Student: The target is the bacterial endolytic peptidoglycan transglycosylase RlpA: MTMNIRKLSGLLLLFLLQSCGSAPSASLPISGPAVVSMQQGKASYYGTRHHGRKTASGERFNKNALTAAHRTLPFGSLVRVTNLANQQSIVVRINDRGPYAKGRIIDLSEQAARELNMIRAGVGNVKIEQLK

The starting nanobody, numbered sequentially rather than by an antibody scheme, is: DVQLVESGGGLVQPGGSLRLSCAASGRTSSIFAMGWFRQAPGKEREFIGAILRKVGYTYYALSEKGRFTISRDNSKNTLYLQMNSLRPEDTAVYYCAAELITLSRDDSSYDYWGQGTLVTVSS

The predicted pose of the binder on its target:
């Protein structure tokens, strides 16, 4: 995964089938972690001011962890978040509730937003995919 | 409890490669993420990257993309760090660590640590 296509540097990684495989079935693989649900909408993030405060799950918010808030997904759910402006993605764990503003579907930790290059924008369009 | 044992460190010339291993044992099903850190002499411990145990997602510090690759053996509780194009500034003690709850770059969030393995990059 993420598979870390950017890790083709060096060596004979090209000997793996990444470049020689059949055309990928572009849009529907059920192999690997299955995608249970998908949403598109806006993401924002919360950061240093919230660090150390309890989240809805009872955990303390850590701005440097890859976590997020979602209105309904179970706590502990793993969610792949893709920034639709640049196609970068990360996986976060749901540990909080919200956001409740219309059109916003997820609030990311500060580190997760940084990984998606969303800090300066503050809000961005994302796709989120719950992983099994 | 979880025990972590690193191996594979040693002396290597600049431009060379080295693969570190971290064997995890004990209650390994409780591990959420495993990661690599390093500490050069006189410096603070630095996050390199980590992997989520369940789904195999890897997360790297932005500053060292491309030279280092984290992987694991699906049938073993072993984490790897492949280091390529090594430079003298990569000289450090490399640590394996595990978090039980989440994935973070903060070393204070990691619950279990190995003893470290020394990598020296020198001509």
């Amino acid at each position: 995964m993420t598979m870390n296509i950017r890790k083709l540097s060096g060596l004979l990684l090209l000997f793996l089938l990444q470049s020689c495989g059949s055309a990928p079935s572009a849009s529907l693989p059920i192999s690997g972690p299955a995608v249970v649900s998908m949403q598109q909408g806006k993401a924002s993030y919360y950061g240093t001011r919230h660090h150390g405060r309890k989240t809805a799950s009872g955990e303390r918010f850590n701005k440097n962890a890859l976590t997020a808030a979602h209105r309904t997904l179970p706590f502990g759910s793993l969610v792949r978040v893709t920034n639709l402006a640049n196609q970068q993605s990360i996986v976060v764990r749901i540990n909080d509730r919200g956001p409740y503003a219309k059109g916003r579907i997820i609030d990311l930790s500060e580190q997760a937003a940084r990984e998606l290059n969303m800090i300066r924008a503050g809000v961005g369009n994302v796709k989120i995919e719950q992983l099994k | 409890d979880v025990q972590l044992v690193e191996s594979g460190g040693g002396l290597v010339q600049p431009g060379g490669s080295l693969r570190l291993s971290c064997a995890a044992s004990g209650r390994t099903s409780s591990i959420f993420a495993m990661g690599w850190f390093r500490q050069a002499p006189g410096k603070e411990r630095e996050f390199i990257g980590a992997i989520l145990r369940k789904v195999g997602y890897t997360y790297y510090a932005l500053s060292e993309k491309g030279r280092f690759t984290i992987s694991r053996d699906n049938s073993k509780n072993t984490l790897y760090l492949q280091m390529n194009s090594l430079r003298p500034e990569d000289t450090a003690v490399y640590y394996c660590a595990a978090e039980l709850i989440t994935l973070s770059r903060d070393d204070s969030s990691y619950d279990y640590w190995g003893q470290g393995t020394l990598v020296t990059v020198s001509s």

Where do they meet?

Tutor: The binder's CDR1 and CDR2 cover a hydrophobic patch of target P33, L78, I90 and V91, near R80. CDR3 follows target N64 to L66 and reaches R93 and the helical Q111 and E115. All structures and binding effects here are model predictions, so experiments could disagree.

Student: In CDR3, S104 rests against target A65 and D106 hydrogen-bonds to target N64. What does S104→L/D106→L do?

Tutor: It is predicted to destabilize the complex severely, leaving no reliable pose. Two leucines probably suit this largely polar loop poorly.

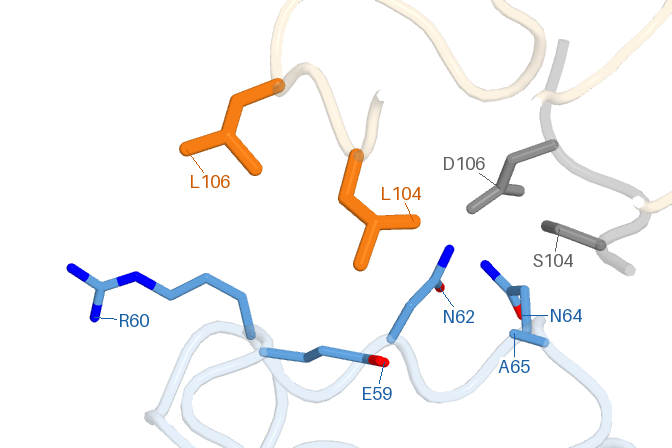
S104→L/D106→L is overlaid on the earlier pose, with old side chains gray, new ones orange, and target residues including N62, N64 and A65 blue. Dashes in these pictures mark polar contacts in a single prediction; a bond that most other predictions lack is treated as absent in the text.

Student: And Y57→E/R105→Y? In CDR2, Y57 lies against target I90 and V91, while R105 in CDR3 touches target Q111 and forms a salt bridge with E115.

Tutor: This variant ranks far better and becomes the incumbent. E57 makes a salt bridge with target R80. Y105 keeps a backbone bond to target N64, contacts L66, Q111 and E115, and hydrogen-bonds to E115. Binder Y59 trades its bonds to target Q111 and E115 for one to the V91 backbone. Charge pairing and aromatic packing could both contribute.

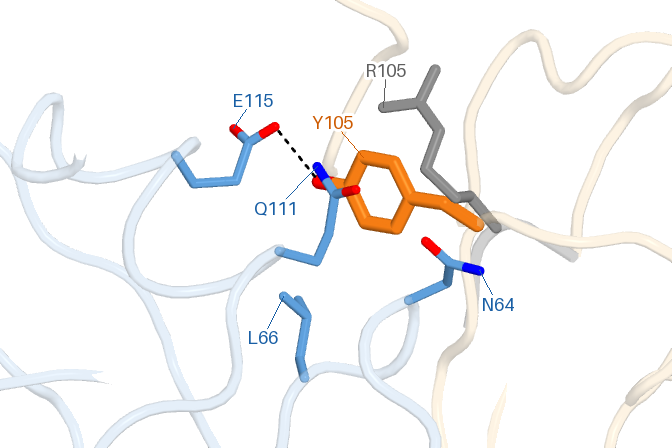
R105→Y is shown with target N64, L66, Q111 and E115.

Student: Y59 now also leans on target L66 and I90, with S104 still against target A65. How does Y59→S/S104→N fare?

Tutor: It is expected to reduce affinity sharply, and no dependable pose emerges. Serine probably cannot fill the ring's space, though N104 may share the blame.

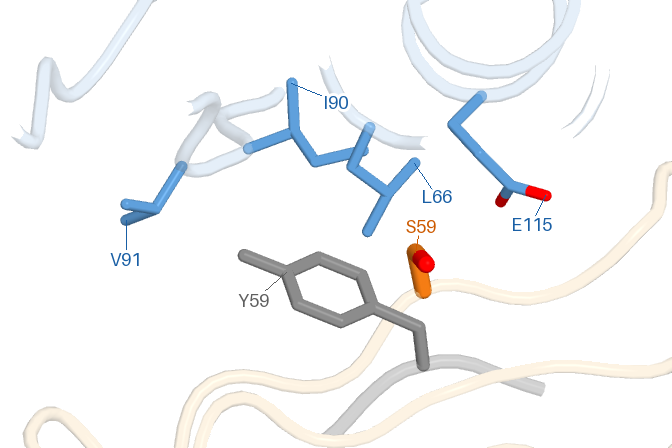
Y59→S appears beside target L66, I90, V91 and E115.

Student: What about L52→I/E99→S? L52 in CDR2 touches target V91, and E99 in CDR3 has no lasting target contact.

Tutor: The pair is predicted to be helpful and is carried forward. I52 still touches V91, and S99 has no steady partner. Elsewhere, binder K54 meets target L78, while binder T102 and S104 gain hydrogen bonds to target R93 and N62, respectively. The benefit may be indirect, through loop shape.

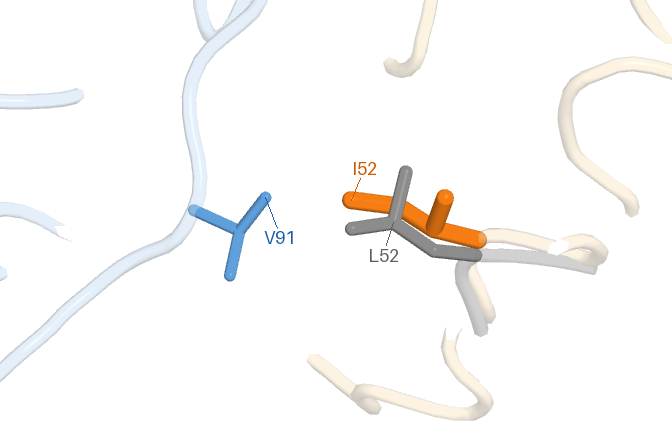
L52→I is drawn with target V91.

Student: E57 pairs with target R80 and touches V91, and the backbone of binder I101 bonds to target R93. What happens with E57→I/I101→Q?

Tutor: The variant ranks far worse. I57 only grazes V91 and has no salt bridge. Q101 keeps the backbone bond, but binder T102 lets go of R93. Losing the charge pair is a plausible cause.

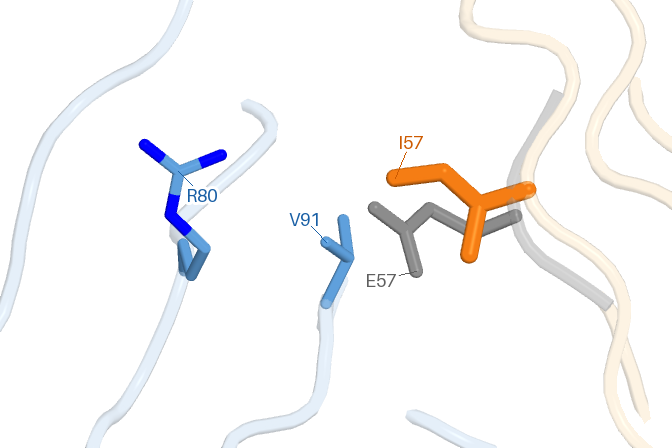
E57→I is shown near target R80 and V91.

Student: And L103→F/Y105→L? L103 meets target L66 through packing and a backbone bond, and Y105 covers target L66, Q111 and E115.

Tutor: Together they are predicted to diminish binding greatly, and the binder cannot be placed with confidence. Phenylalanine may crowd position 103, or leucine may underfill 105.

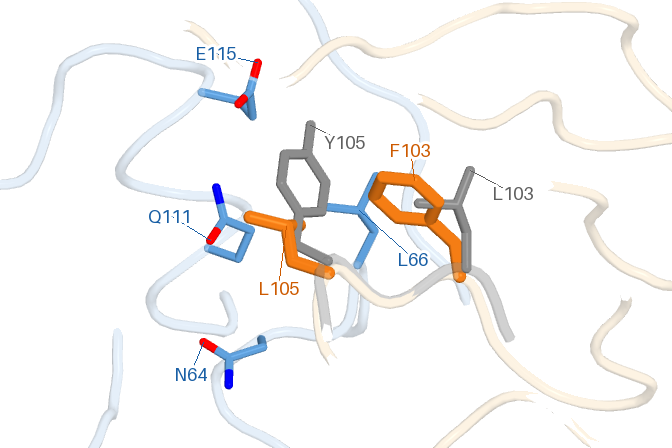
L103→F/Y105→L is overlaid on the earlier pose by target N64, L66, Q111 and E115.

Student: T102→Y/Y105→R replaces that same ring, along with the threonine bonded to target R93. What follows?

Tutor: A large loss of affinity is expected, with no trustworthy pose. The starting design accommodates R105, so the bulky Y102 is suspect, although losing the ring at 105 may matter too.

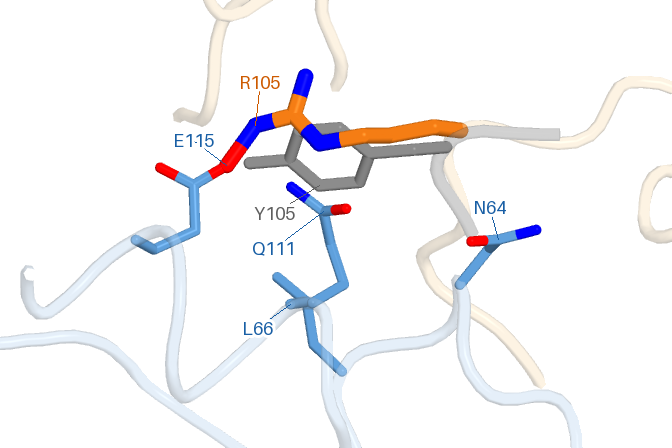
Y105→R appears with target N64, L66, Q111 and E115.

Student: How about R53→L/Y105→F? R53 in CDR2 has no steady partner, and Y105 hydrogen-bonds to target E115.

Tutor: This is predicted to boost binding, giving a new incumbent. F105 keeps the packing and backbone bond without the hydrogen bond to E115, so the hydroxyl looks dispensable. L53 makes no steady contact, and the contacts alone don't explain the gain.

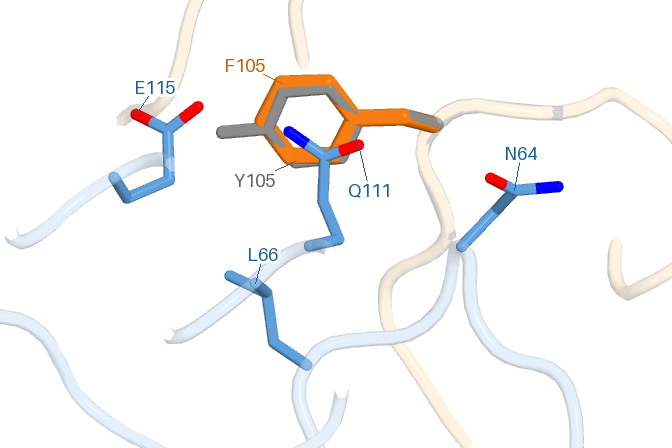
Y105→F is drawn beside target N64, L66, Q111 and E115.

Student: F32 in CDR1 lies against target L78 and R93, and V55 in CDR2 against target P33 and V91. What of F32→L/V55→P?

Tutor: It is predicted to be very harmful, and the pose becomes uncertain. Proline may distort CDR2, while leucine offers less flat surface than phenylalanine.

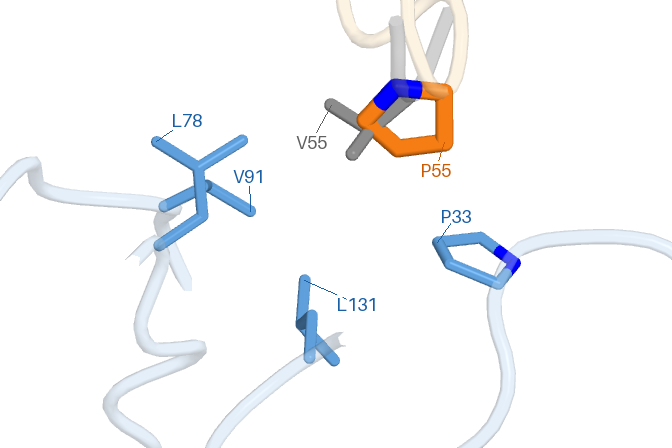
V55→P is overlaid on the earlier pose near target P33, L78, V91 and L131.

Student: F32→Y/I101→D alters that ring too, plus the residue whose backbone holds target R93. How does it compare?

Tutor: It is predicted to be harmless, ranking about level, so the incumbent stays. Y32 packs as before, and D101 keeps the backbone bond despite sitting near the like-charged target E59. That bond apparently depends little on the side chain.

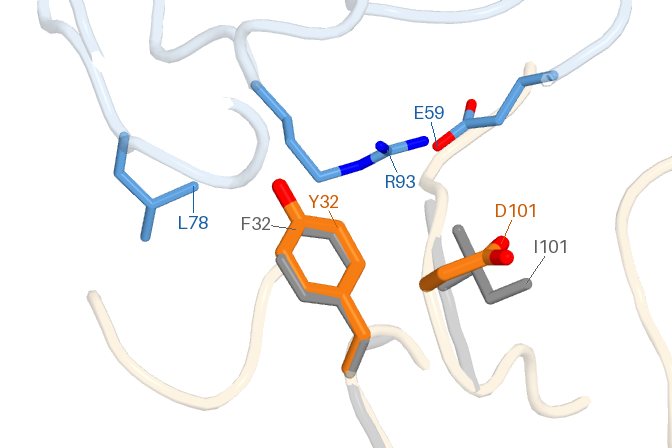
F32→Y/I101→D is shown with target E59, L78 and R93.

Student: And I52→L/D106→Y? I52 touches target V91, and D106 now bonds to both target N62 and N64.

Tutor: That ranks far worse, without a credible pose. Earlier designs accommodate L52, which points toward replacing the small, polar aspartate as the larger problem.

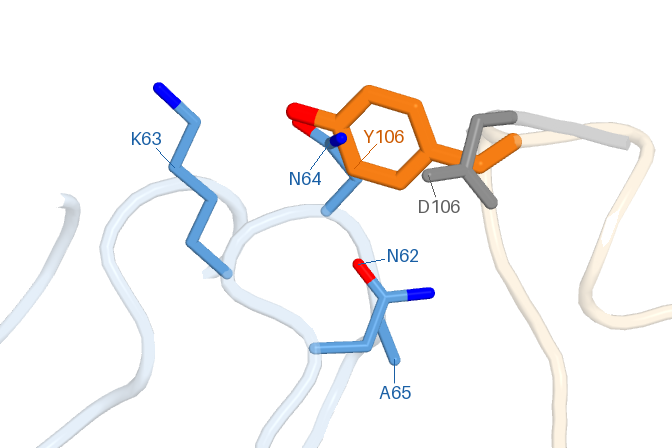
D106→Y is overlaid on the earlier pose along target N62 through A65.

Student: F105 sits against target L66, Q111 and E115, and binder S109 bonds to target N62. What does F105→Q/S109→Q give?

Tutor: It is predicted to destabilize the complex strongly, and its contacts cannot be read reliably. Flexible glutamine may replace the ring poorly at 105 and be too long at 109.

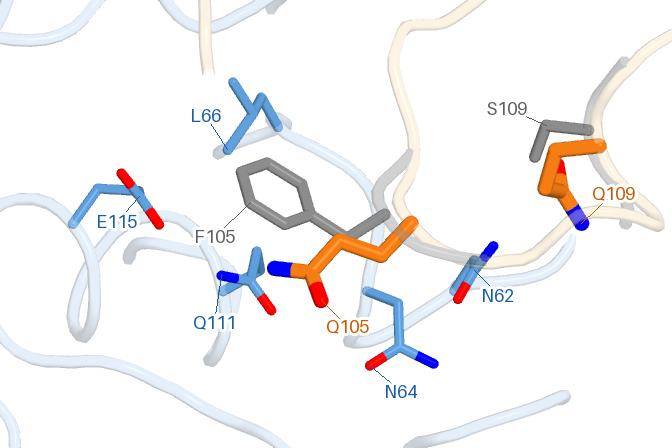
F105→Q/S109→Q is overlaid on the earlier pose with target N62, N64, L66, Q111 and E115.

Student: What about V55→N/Y59→T? V55 touches target P33 and V91, while Y59 touches target L66 and I90 and bonds to the V91 backbone.

Tutor: Predicted binding is greatly diminished. N55 retains only P33, and T59 keeps the packing but loses the bond. Binder I52 also shifts from target V91 to L78, so a loosened hold on V91 may be responsible.

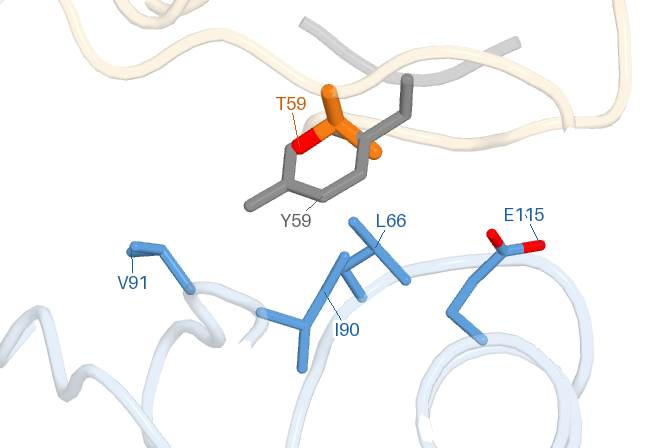
Y59→T appears near target L66, I90, V91 and E115.

Student: K54 bonds to the backbone of target K132, and D106 to target N62 and N64. How does K54→R/D106→S do?

Tutor: It is expected to reduce affinity substantially. R54 keeps its bond and adds contact with target L78. S106, however, loses both hydrogen bonds, and binder S104 and S108 lose theirs to N62. The aspartate seems to organize this polar network.

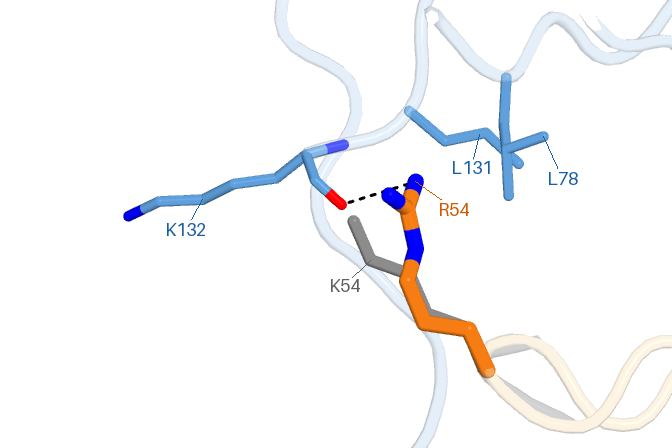
K54→R is drawn with target L78, L131 and K132.

Student: And E57→Y/I101→P, at the salt bridge to target R80 and the backbone bond to target R93?

Tutor: This variant ranks worse. Y57 touches target P33 and V91 and hydrogen-bonds to R80, perhaps an incomplete substitute for a charge pair. P101 keeps its backbone bond, but binder T102 loses R93, so either mutation could contribute.

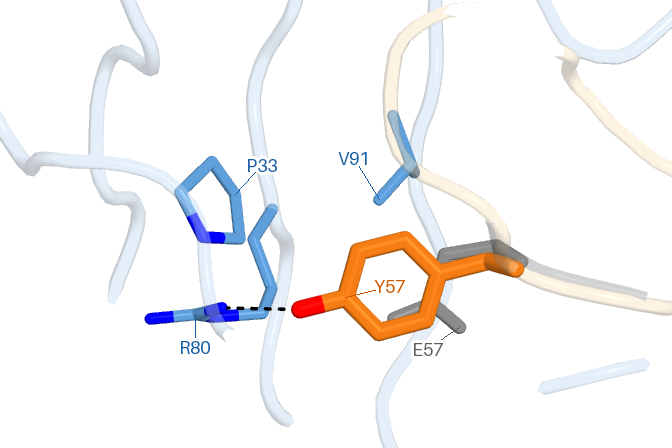
E57→Y is shown beside target P33, R80 and V91.

Student: F32 contacts target L78 and R93, and F105 contacts target L66, Q111 and E115. What comes of F32→W/F105→Y?

Tutor: The pair is predicted to be harmful. Both rings keep their partners and Y105 regains the bond to E115, yet binder T102 loses its bond to R93. Tryptophan's bulk may disturb that arginine, or the hydroxyl may cost more to desolvate than it returns.

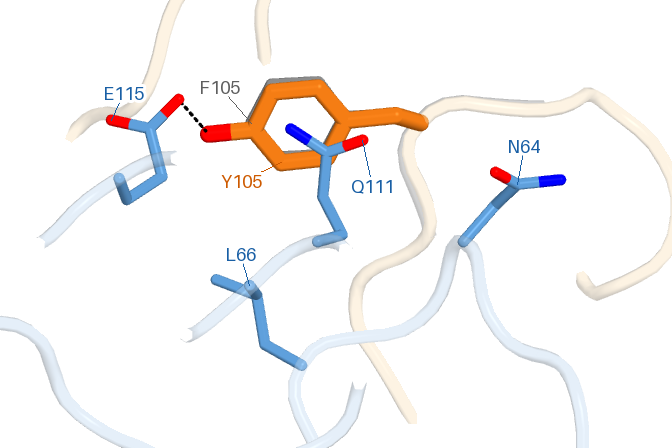
F105→Y appears with target N64, L66, Q111 and E115.

Student: Which design is best overall?

Tutor: The one carrying L52→I/R53→L/Y57→E/E99→S/R105→F, which ranks far better than the start and has a confidently predicted interface: DVQLVESGGGLVQPGGSLRLSCAASGRTSSIFAMGWFRQAPGKEREFIGAIILKVGETYYALSEKGRFTISRDNSKNTLYLQMNSLRPEDTAVYYCAASLITLSFDDSSYDYWGQGTLVTVSS

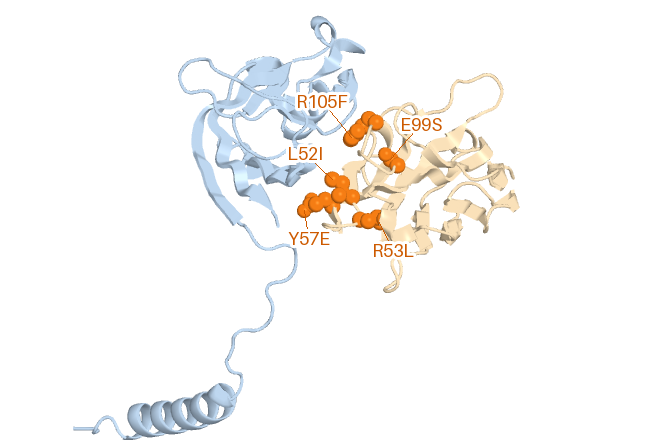
The final complex shows the target pale blue, the binder pale orange and the changed side chains as orange spheres.

Student: So what does this target want from a binder?

Tutor: The predictions favor an acid at binder position 57 facing target R80, with binder I52, V55 and Y59 gathered around target V91. They favor phenylalanine at 105 against target L66, Q111 and E115, and phenylalanine or tyrosine at 32 over target L78 and R93. CDR3 supplies backbone bonds from 101, 103 and 105, a threonine at 102 for R93, and small polar side chains, notably D106, for target N62 and N64.

Variants rank worse when they add bulk at 102 to 104, replace D106 or E57, or remove the rings at 32, 59 or 105. Because the mutations come in pairs, each single-position preference remains an inference.